Reshaping a nanobody loop against FeoA

One small alanine anchors a site on FeoA, an Fe2+ transport protein from Actinomycetospora. It sits on a strand beside a pair of helices and lends its backbone to hydrogen bonds with our nanobody. All structures and binding outcomes here come from prediction, not measurement.

The target, possibly one domain of the protein: MRVPEITDATVRPLDQWPVGTRGVLRAVRAAGPRRRRLAELGFVPGAAVEVVGRGAGGLVVGVNADARVAIDRAGAEELWVAGHD

The starting nanobody: EVQLVESGGGLVQAGDSLRLSCTASGRTGSGYATAWFRQAPGKEREFVSVILLSSGNTDYADSVRGRFSISADSAKNTVYLQMNSLKPEDTAVYYCAVLRVFGGYITIGEYSFTHWGQGTQVTVSS

Predicted structure:
């Protein structure tokens, strides 16, 4: 059995990954209160994330295979993810 | 631990009004939206209304728009659903739920709410 090693060639904002992407949160590019609120929702570097759904104003993201969070486009742009399909 | 308690359900006649309450206790720090859903016997649970607590923005299912009104009293950690002009088709168990939201985006679909109440029965007789 051979599984290609997944290399982290690209870290991109979460809003740029397609539905179904699973990845690891590498950076939270938000400051102050926004960063704290994201952390309270589970968005800290190292968190496992999955893009569950997408709409015109944002996306639904699974965090650590536990909770789903609706996040607007601005928030999704602040969450930088090393993703793979 | 967050607990949600619905109240205000009952048996009424078509055309009557009821006001449901959803009171939160415990930690609700990350929850930014409260929604009402309903489930009639033998049917799937369906969206009724939502309020985004940070902005006061609201939305409604088409079947209740104009008849139902959602509001919040943040001092009491309570969200209300005012239901006017009730019809037999509104008969259902009504649930409140808290949705984890970041920002102003609300979508209803496949994602999970973090906490649900136990439900309150509304029965509208013809």
């Amino acid at each position: 059995m051979r599984v290609p090693e997944i290399t982290d060639a690209t870290v991109r904002p979460l809003d740029q990954w397609p539905v179904g992407t699973r990845g690891v949160l590498r950076a939270v590019r938000a400051a102050g209160p926004r960063r704290r609120r994201l952390a309270e929702l589970g968005f800290v570097p190292g968190a496992a994330v999955e893009v569950v759904g997408r709409g015109a104003g944002g996306l639904v993201v699974g965090v650590n295979a536990d909770a789903r969070v609706a996040i607007d486009r601005a928030g999704a742009e602040e969450l930088w993810v090393a993703g793979h399909d | 631990e967050v607990q949600l308690v619905e109240s205000g359900g009952g048996l009424v006649q078509a055309g009557d009004s009821l006001r449901l309450s959803c009171t939160a206790s415990g930690r609700t720090g990350s929850g930014y939206a409260t929604a009402w859903f309903r489930q009639a016997p033998g049917k799937e649970r369906e969206f009724v209304s939502v309020i985004l607590l940070s902005s006061g923005n609201t939305d409604y299912a088409d079947s209740v728009r104009g008849r139902f009104s959602i509001s919040a009293d943040s001092a009491k950690n309570t969200v209300y659903l005012q239901m006017n002009s009730l019809k037999p088709e509104d008969t259902a168990v009504y649930y409140c739920a808290v949705l984890r939201v970041f920002g102003g985006y609300i979508t209803i679909g496949e994602y999970s709410f973090t906490h649900w109440g136990q439900g309150t029965q509304v029965t509208v007789s013809s």

Numbering runs sequentially along each chain, without an antibody scheme. The nanobody's CDR3 loop makes the contacts. Its Arg100 bonds backbone to backbone with that alanine, target Ala70, and rests on target Leu41. Its Phe102 bonds likewise with target Ala70 and Asp72, while the ring nestles among Arg34, Arg37, Leu38, Leu41, Ile71 and Gly75. Binder Tyr105 covers target Gly57, Gly58 and Ala70 through Asp72, and binder Tyr111 meets target Val60.

Each step applies swaps to the working design, the best nanobody so far.

Q: Does p.Phe102His + p.Tyr105Thr make the binder stick better?

A: No, predicted binding is far worse, with no reliable pose. Histidine is more polar than phenylalanine and threonine is much smaller than tyrosine, so both broad CDR3 contacts may suffer.

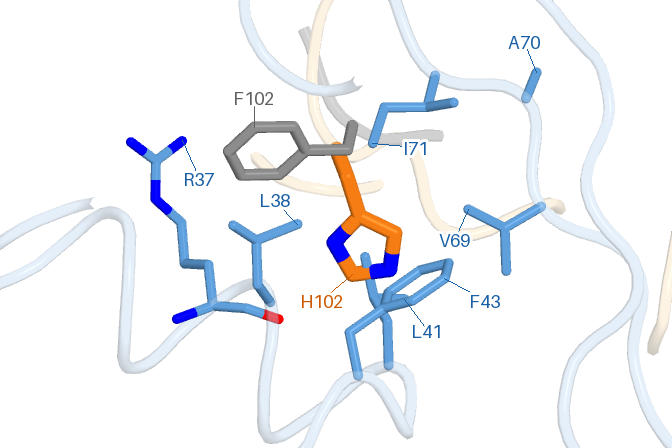
The p.Phe102His swap overlaid on the earlier pose near target Leu38, Leu41 and Ile71, with the old side chain gray, the new one orange and target residues blue. Here and below, any dashes link polar atoms that lie close in one sampled model; the text follows the consensus of the predictions, so the two can differ.

Q: Is binding better after p.Ser30Met + p.Phe102Gln, or not?

A: Not. It is predicted to be much worse, and the placement is uncertain. Binder Ser30, in CDR1, has no steady contact to lose, so suspicion falls on putting a polar amide among the target's leucines.

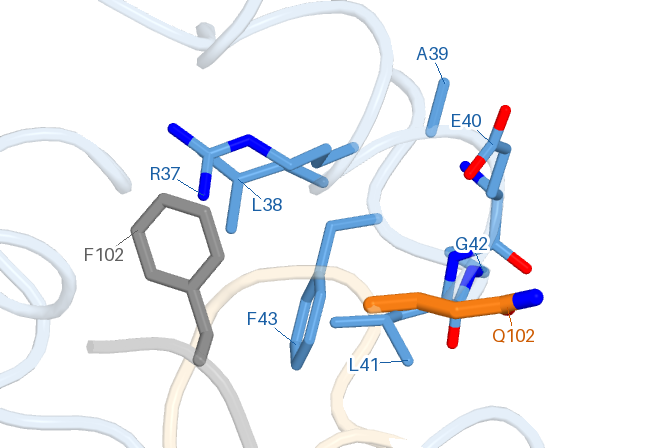
The p.Phe102Gln swap overlaid near target Arg37, Leu38 and Leu41.

Q: Is p.Phe102Met + p.Tyr111Met likely to gain or lose affinity?

A: Likely to lose a great deal, with no dependable modelled pose. Methionine is greasy but flexible, perhaps a poor substitute for a flat ring, though the swap facing target Val60 could contribute.

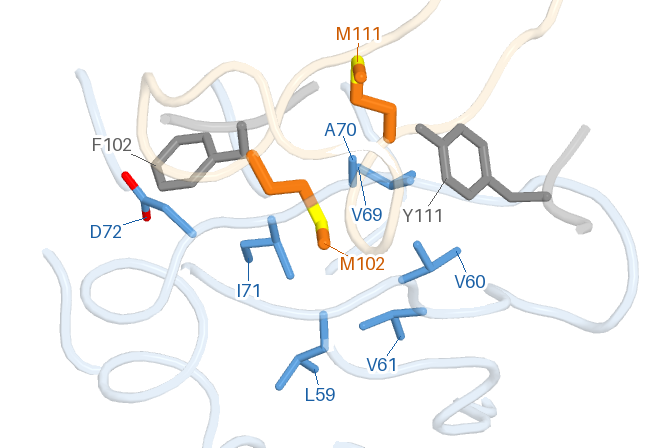
The p.Phe102Met + p.Tyr111Met swaps overlaid near target Val60, Ala70 and Ile71.

Q: How does p.Tyr32Arg + p.Tyr105Pro alter recognition of the target?

A: Predicted recognition worsens sharply, and no clear pose emerges. Binder Tyr32 has no steady contact, whereas proline at 105 removes a well-packed ring and constrains the loop, making it the likelier cause.

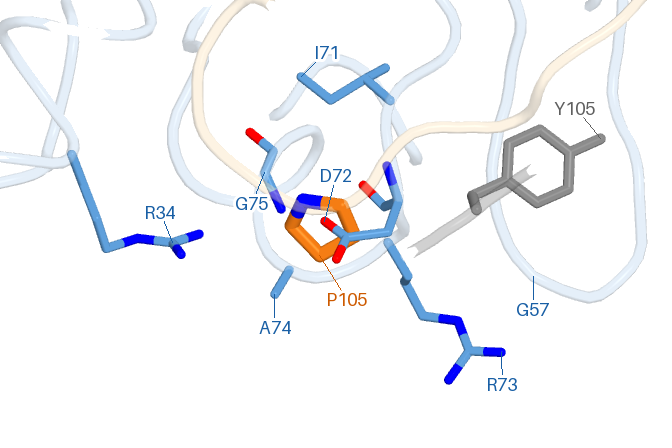
The p.Tyr105Pro swap overlaid near target Gly57, Ile71 and Asp72.

Q: Does p.Gly29Tyr + p.Tyr32Ala tighten the hold?

A: No, predicted binding stays roughly where it was. Neither CDR1 position steadily touches the target before or after, which probably explains the tolerance. We keep the starting sequence.

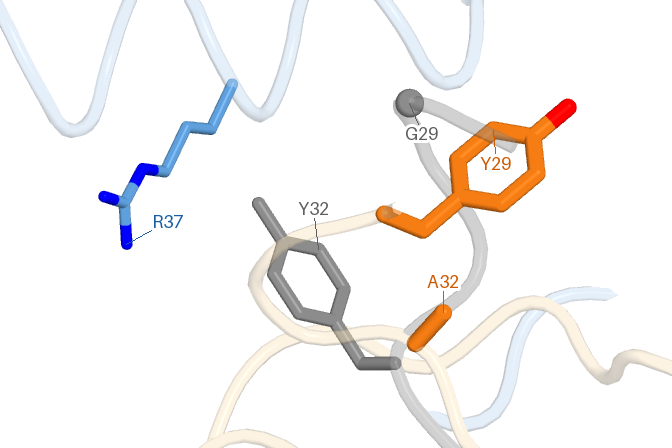
The p.Gly29Tyr + p.Tyr32Ala swaps with target Arg37.

Q: Is binding better with p.Gly29Arg + p.Phe102Gly?

A: It is predicted to be far worse, without a trustworthy pose. Binder position 29 has no contact to give up, but glycine at 102 would empty the pocket between the target's helices and strand.

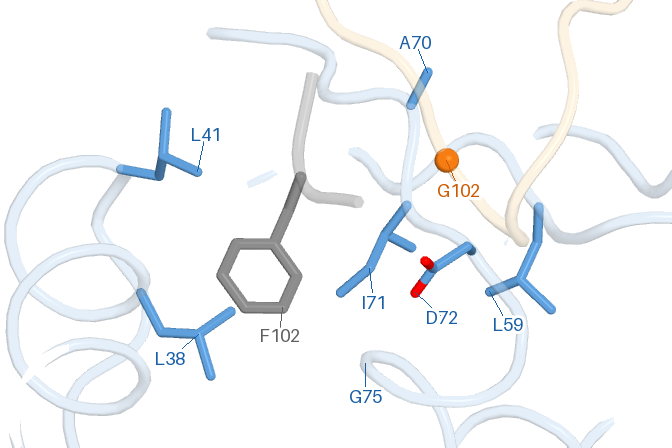
The p.Phe102Gly swap overlaid near target Leu38, Leu41 and Ile71.

Q: Should p.Ser30Leu + p.Arg100Trp gain or lose affinity?

A: A large loss is expected, and the pose is unresolved. Binder Arg100 lies against target Leu41, where a bulky tryptophan might disturb the backbone bond to Ala70. The CDR1 swap cannot be ruled out.

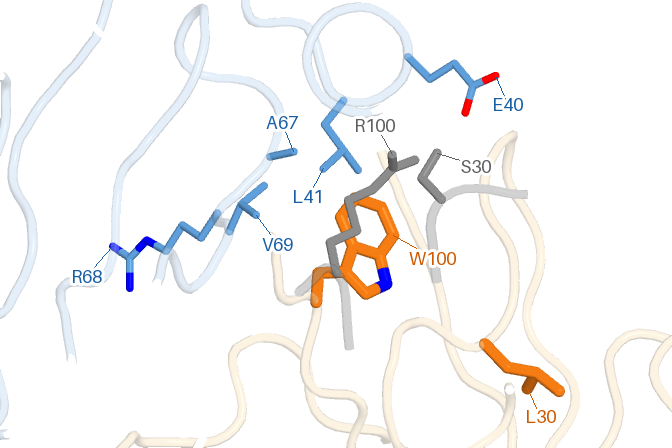
The p.Ser30Leu + p.Arg100Trp swaps with target Glu40, Leu41 and Val69.

Q: What does p.Tyr32Phe + p.Phe102Met do to recognition?

A: Modelled recognition falls steeply, with no settled pose. Methionine at binder position 102 now fares badly with two different partners. The partner here is a mild change outside the interface, which points toward the lost ring.

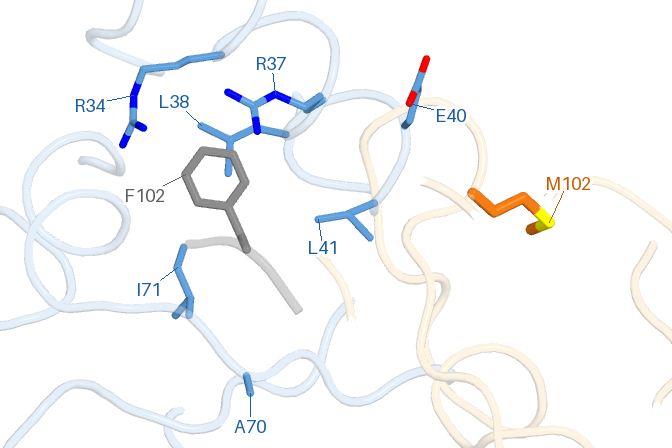
The p.Phe102Met swap overlaid near target Arg34, Leu38 and Leu41.

Q: Does p.Thr107Pro + p.Tyr111Glu help the binder stick?

A: Yes, predicted binding improves greatly. Binder Thr107 only grazes target Val60, whereas proline sits against both Val60 and Ala70. Binder position 111 trades its Val60 contact for a hydrogen bond, involving backbone, with target Arg68, and binder Tyr105 now reaches target Gly55.

Proline may stiffen the loop while covering a nonpolar patch, and glutamate's charge suits a nearby arginine. Neither can take sole credit, and both enter the working design.

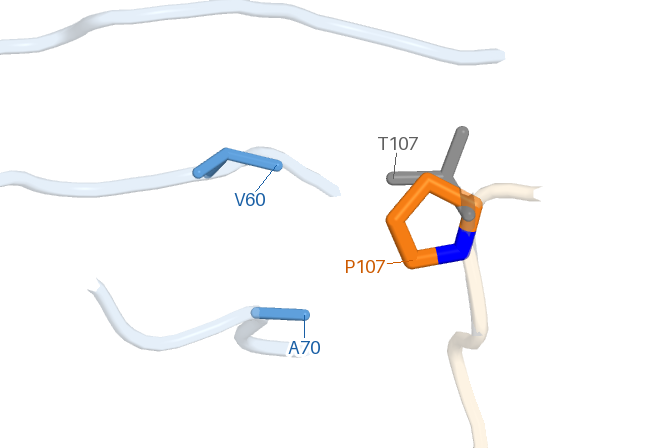
The p.Thr107Pro swap with target Val60 and Ala70.

Q: Is binding better after p.Val101Trp + p.Gly103Glu, or not?

A: Not. The prediction is much worse and gives no firm pose. Binder Val101 only brushes target Val69 and Ala70, and Gly103 skims target Asp72. Tryptophan may crowd the strand, while glutamate could repel the aspartate.

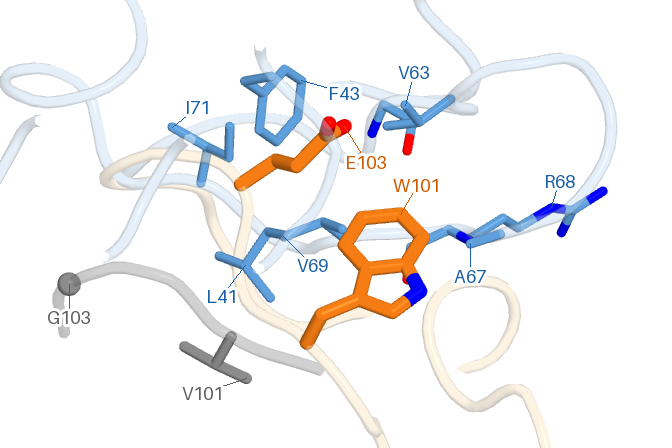
The p.Val101Trp + p.Gly103Glu swaps overlaid near target Leu41, Val69 and Ile71.

Q: Is p.Arg100Glu + p.Gly104Pro likely to gain or lose affinity?

A: Likely to lose heavily, with the modelled placement in doubt. Glutamate shortens the side chain lying on target Leu41 and Val69 and reverses its charge. Proline may also distort the loop beside target Asp72.

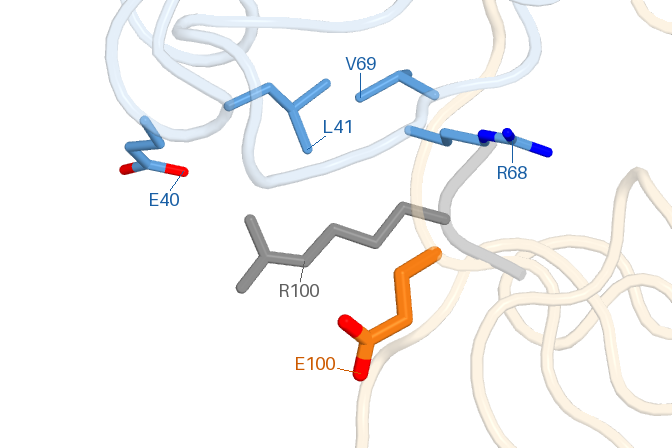
The p.Arg100Glu swap overlaid near target Glu40, Leu41 and Val69.

Q: How does p.Phe102Leu + p.Ser112Asn alter recognition?

A: Predicted recognition is far poorer. Binder Leu102 keeps both backbone pairings and still meets target Leu38 and Leu41, but loses Arg34, Arg37, Ile71 and Gly75. Binder position 112 merely grazes target Val60 either way. This suggests that the pocket needs the breadth of a ring as well as something greasy.

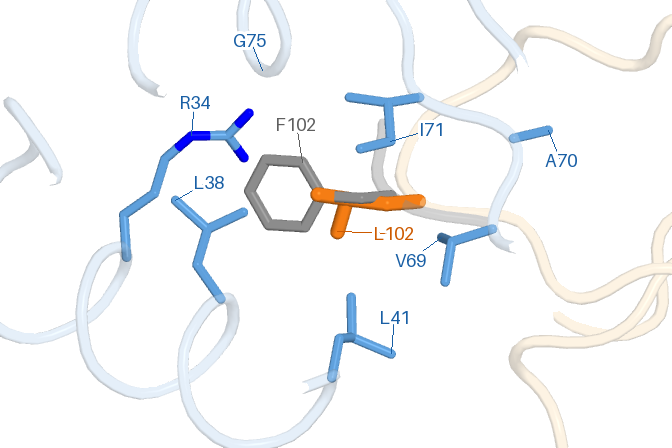
The p.Phe102Leu swap with target Arg34, Leu38, Leu41 and Ile71.

Q: Does p.Leu99Phe + p.Glu111Asp improve the grip?

A: No, predicted binding is much worse, and the pose shifts. Binder position 99 leaves target Ala70, and 111 drops its bond to target Arg68. Binder Arg100, Tyr105 and Thr114 also lose target Leu41, Gly55 and Arg68, respectively. Extra bulk at 99 or shorter reach at 111 could be responsible.

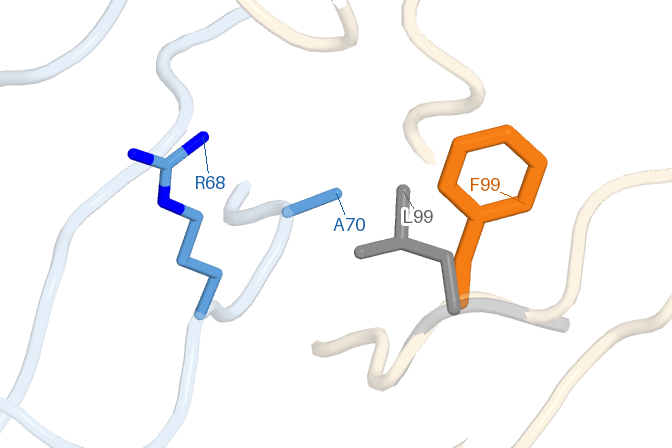
The p.Leu99Phe swap with target Arg68 and Ala70.

Q: Is binding better with p.Arg100Val + p.Phe102Ile?

A: It is predicted to be far worse, with no convincing pose. Both new side chains are shorter and branch close to the backbone, so they probably cover less of the surface around target Leu41.

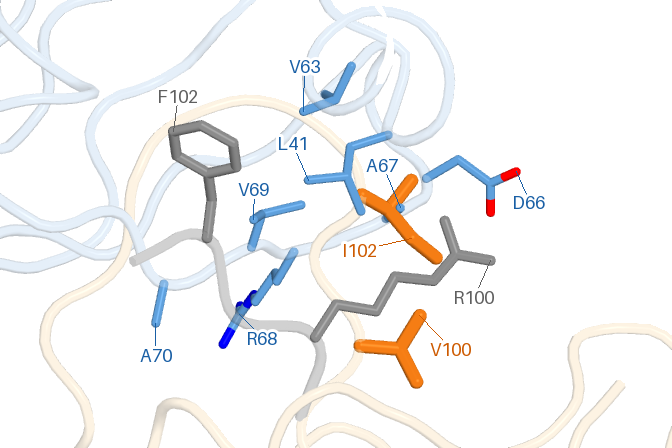
The p.Arg100Val + p.Phe102Ile swaps overlaid near target Leu41, Val69 and Ala70.

Q: Should p.Tyr105Ser + p.Pro107Phe gain or lose affinity?

A: A large loss is expected. Binder Tyr105 bonds to the backbone of target Gly55 and spreads over Gly57, Gly58, Leu59, Ile71 and Asp72, while serine just brushes Asp72. Binder Phe107 keeps neither of proline's contacts, so two neighbouring patches are uncovered at once.

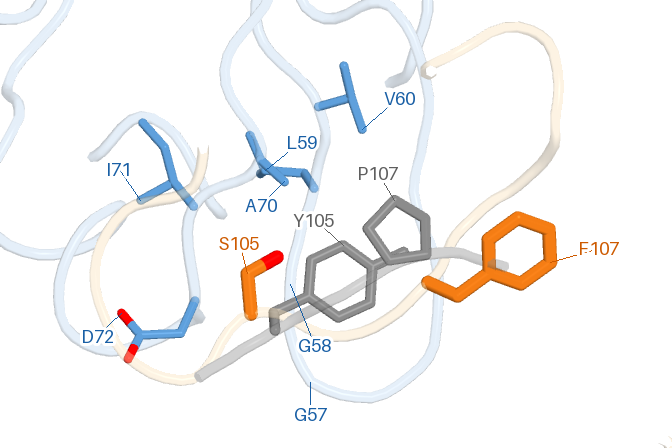
The p.Tyr105Ser + p.Pro107Phe swaps with target Gly57, Gly58, Val60 and Asp72.

Q: What does p.Val101Gln + p.Pro107Val do to recognition?

A: Modelled recognition worsens greatly, leaving the pose unclear. Valine at binder position 107 stays nonpolar but gives up proline's rigidity over target Val60 and Ala70. The slight contacts at 101 explain little.

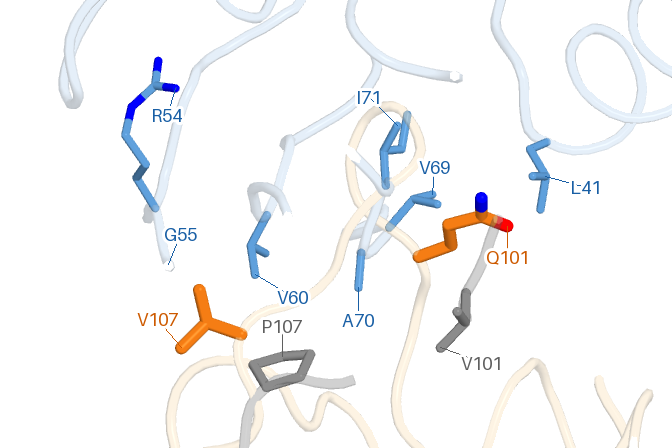
The p.Val101Gln + p.Pro107Val swaps overlaid near target Val60, Val69 and Ala70.

Q: Does p.Leu99Val + p.Thr114Asp make the binder stick better?

A: Yes, predicted binding improves. Binder position 99 moves its contact from target Ala70 to Arg68. Binder Asp114 still lies against Arg68 and adds a hydrogen bond to its backbone, while binder Ser112 settles onto target Val60. A smaller side chain and another negative charge may both suit this spot. Both swaps are kept.

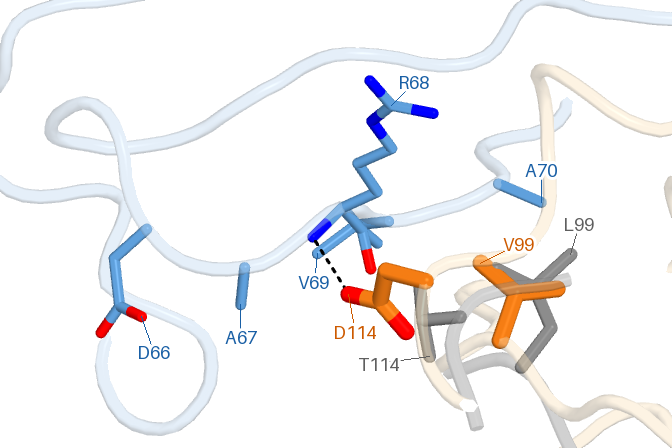
The p.Leu99Val + p.Thr114Asp swaps with target Arg68 and Ala70.

The best design overall carries p.Leu99Val + p.Thr107Pro + p.Tyr111Glu + p.Thr114Asp. It is predicted to bind far better than the start, with a confidently modelled interface.

Its sequence: EVQLVESGGGLVQAGDSLRLSCTASGRTGSGYATAWFRQAPGKEREFVSVILLSSGNTDYADSVRGRFSISADSAKNTVYLQMNSLKPEDTAVYYCAVVRVFGGYIPIGEESFDHWGQGTQVTVSS

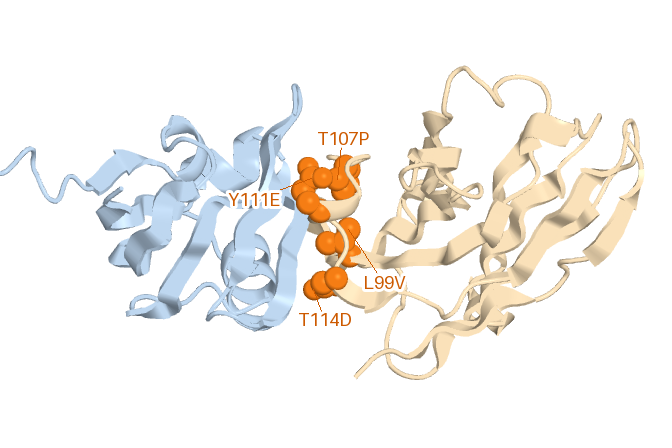
The final complex, target pale blue and binder pale orange, with changed side chains as orange spheres.

So what does FeoA want? The predictions favor a CDR3 that pairs its backbone with target Ala70 and Asp72. On the binder, they favor phenylalanine at 102 to fill the pocket by the helices, a long arginine at 100 across target Leu41, and tyrosine at 105 over the target's glycine-rich turn. They also favor proline at 107 against target Val60, with Val99, Glu111 and Asp114 gathered around target Arg68.

Every swap came paired, so individual roles remain inferences. Still, the predictions argue against smaller, flexible or polar replacements for binder Phe102, losing the ring at 105, bulk at 99 or 101, and replacing the glycines at 103 and 104. The one step confined to CDR1 offers no predicted gain.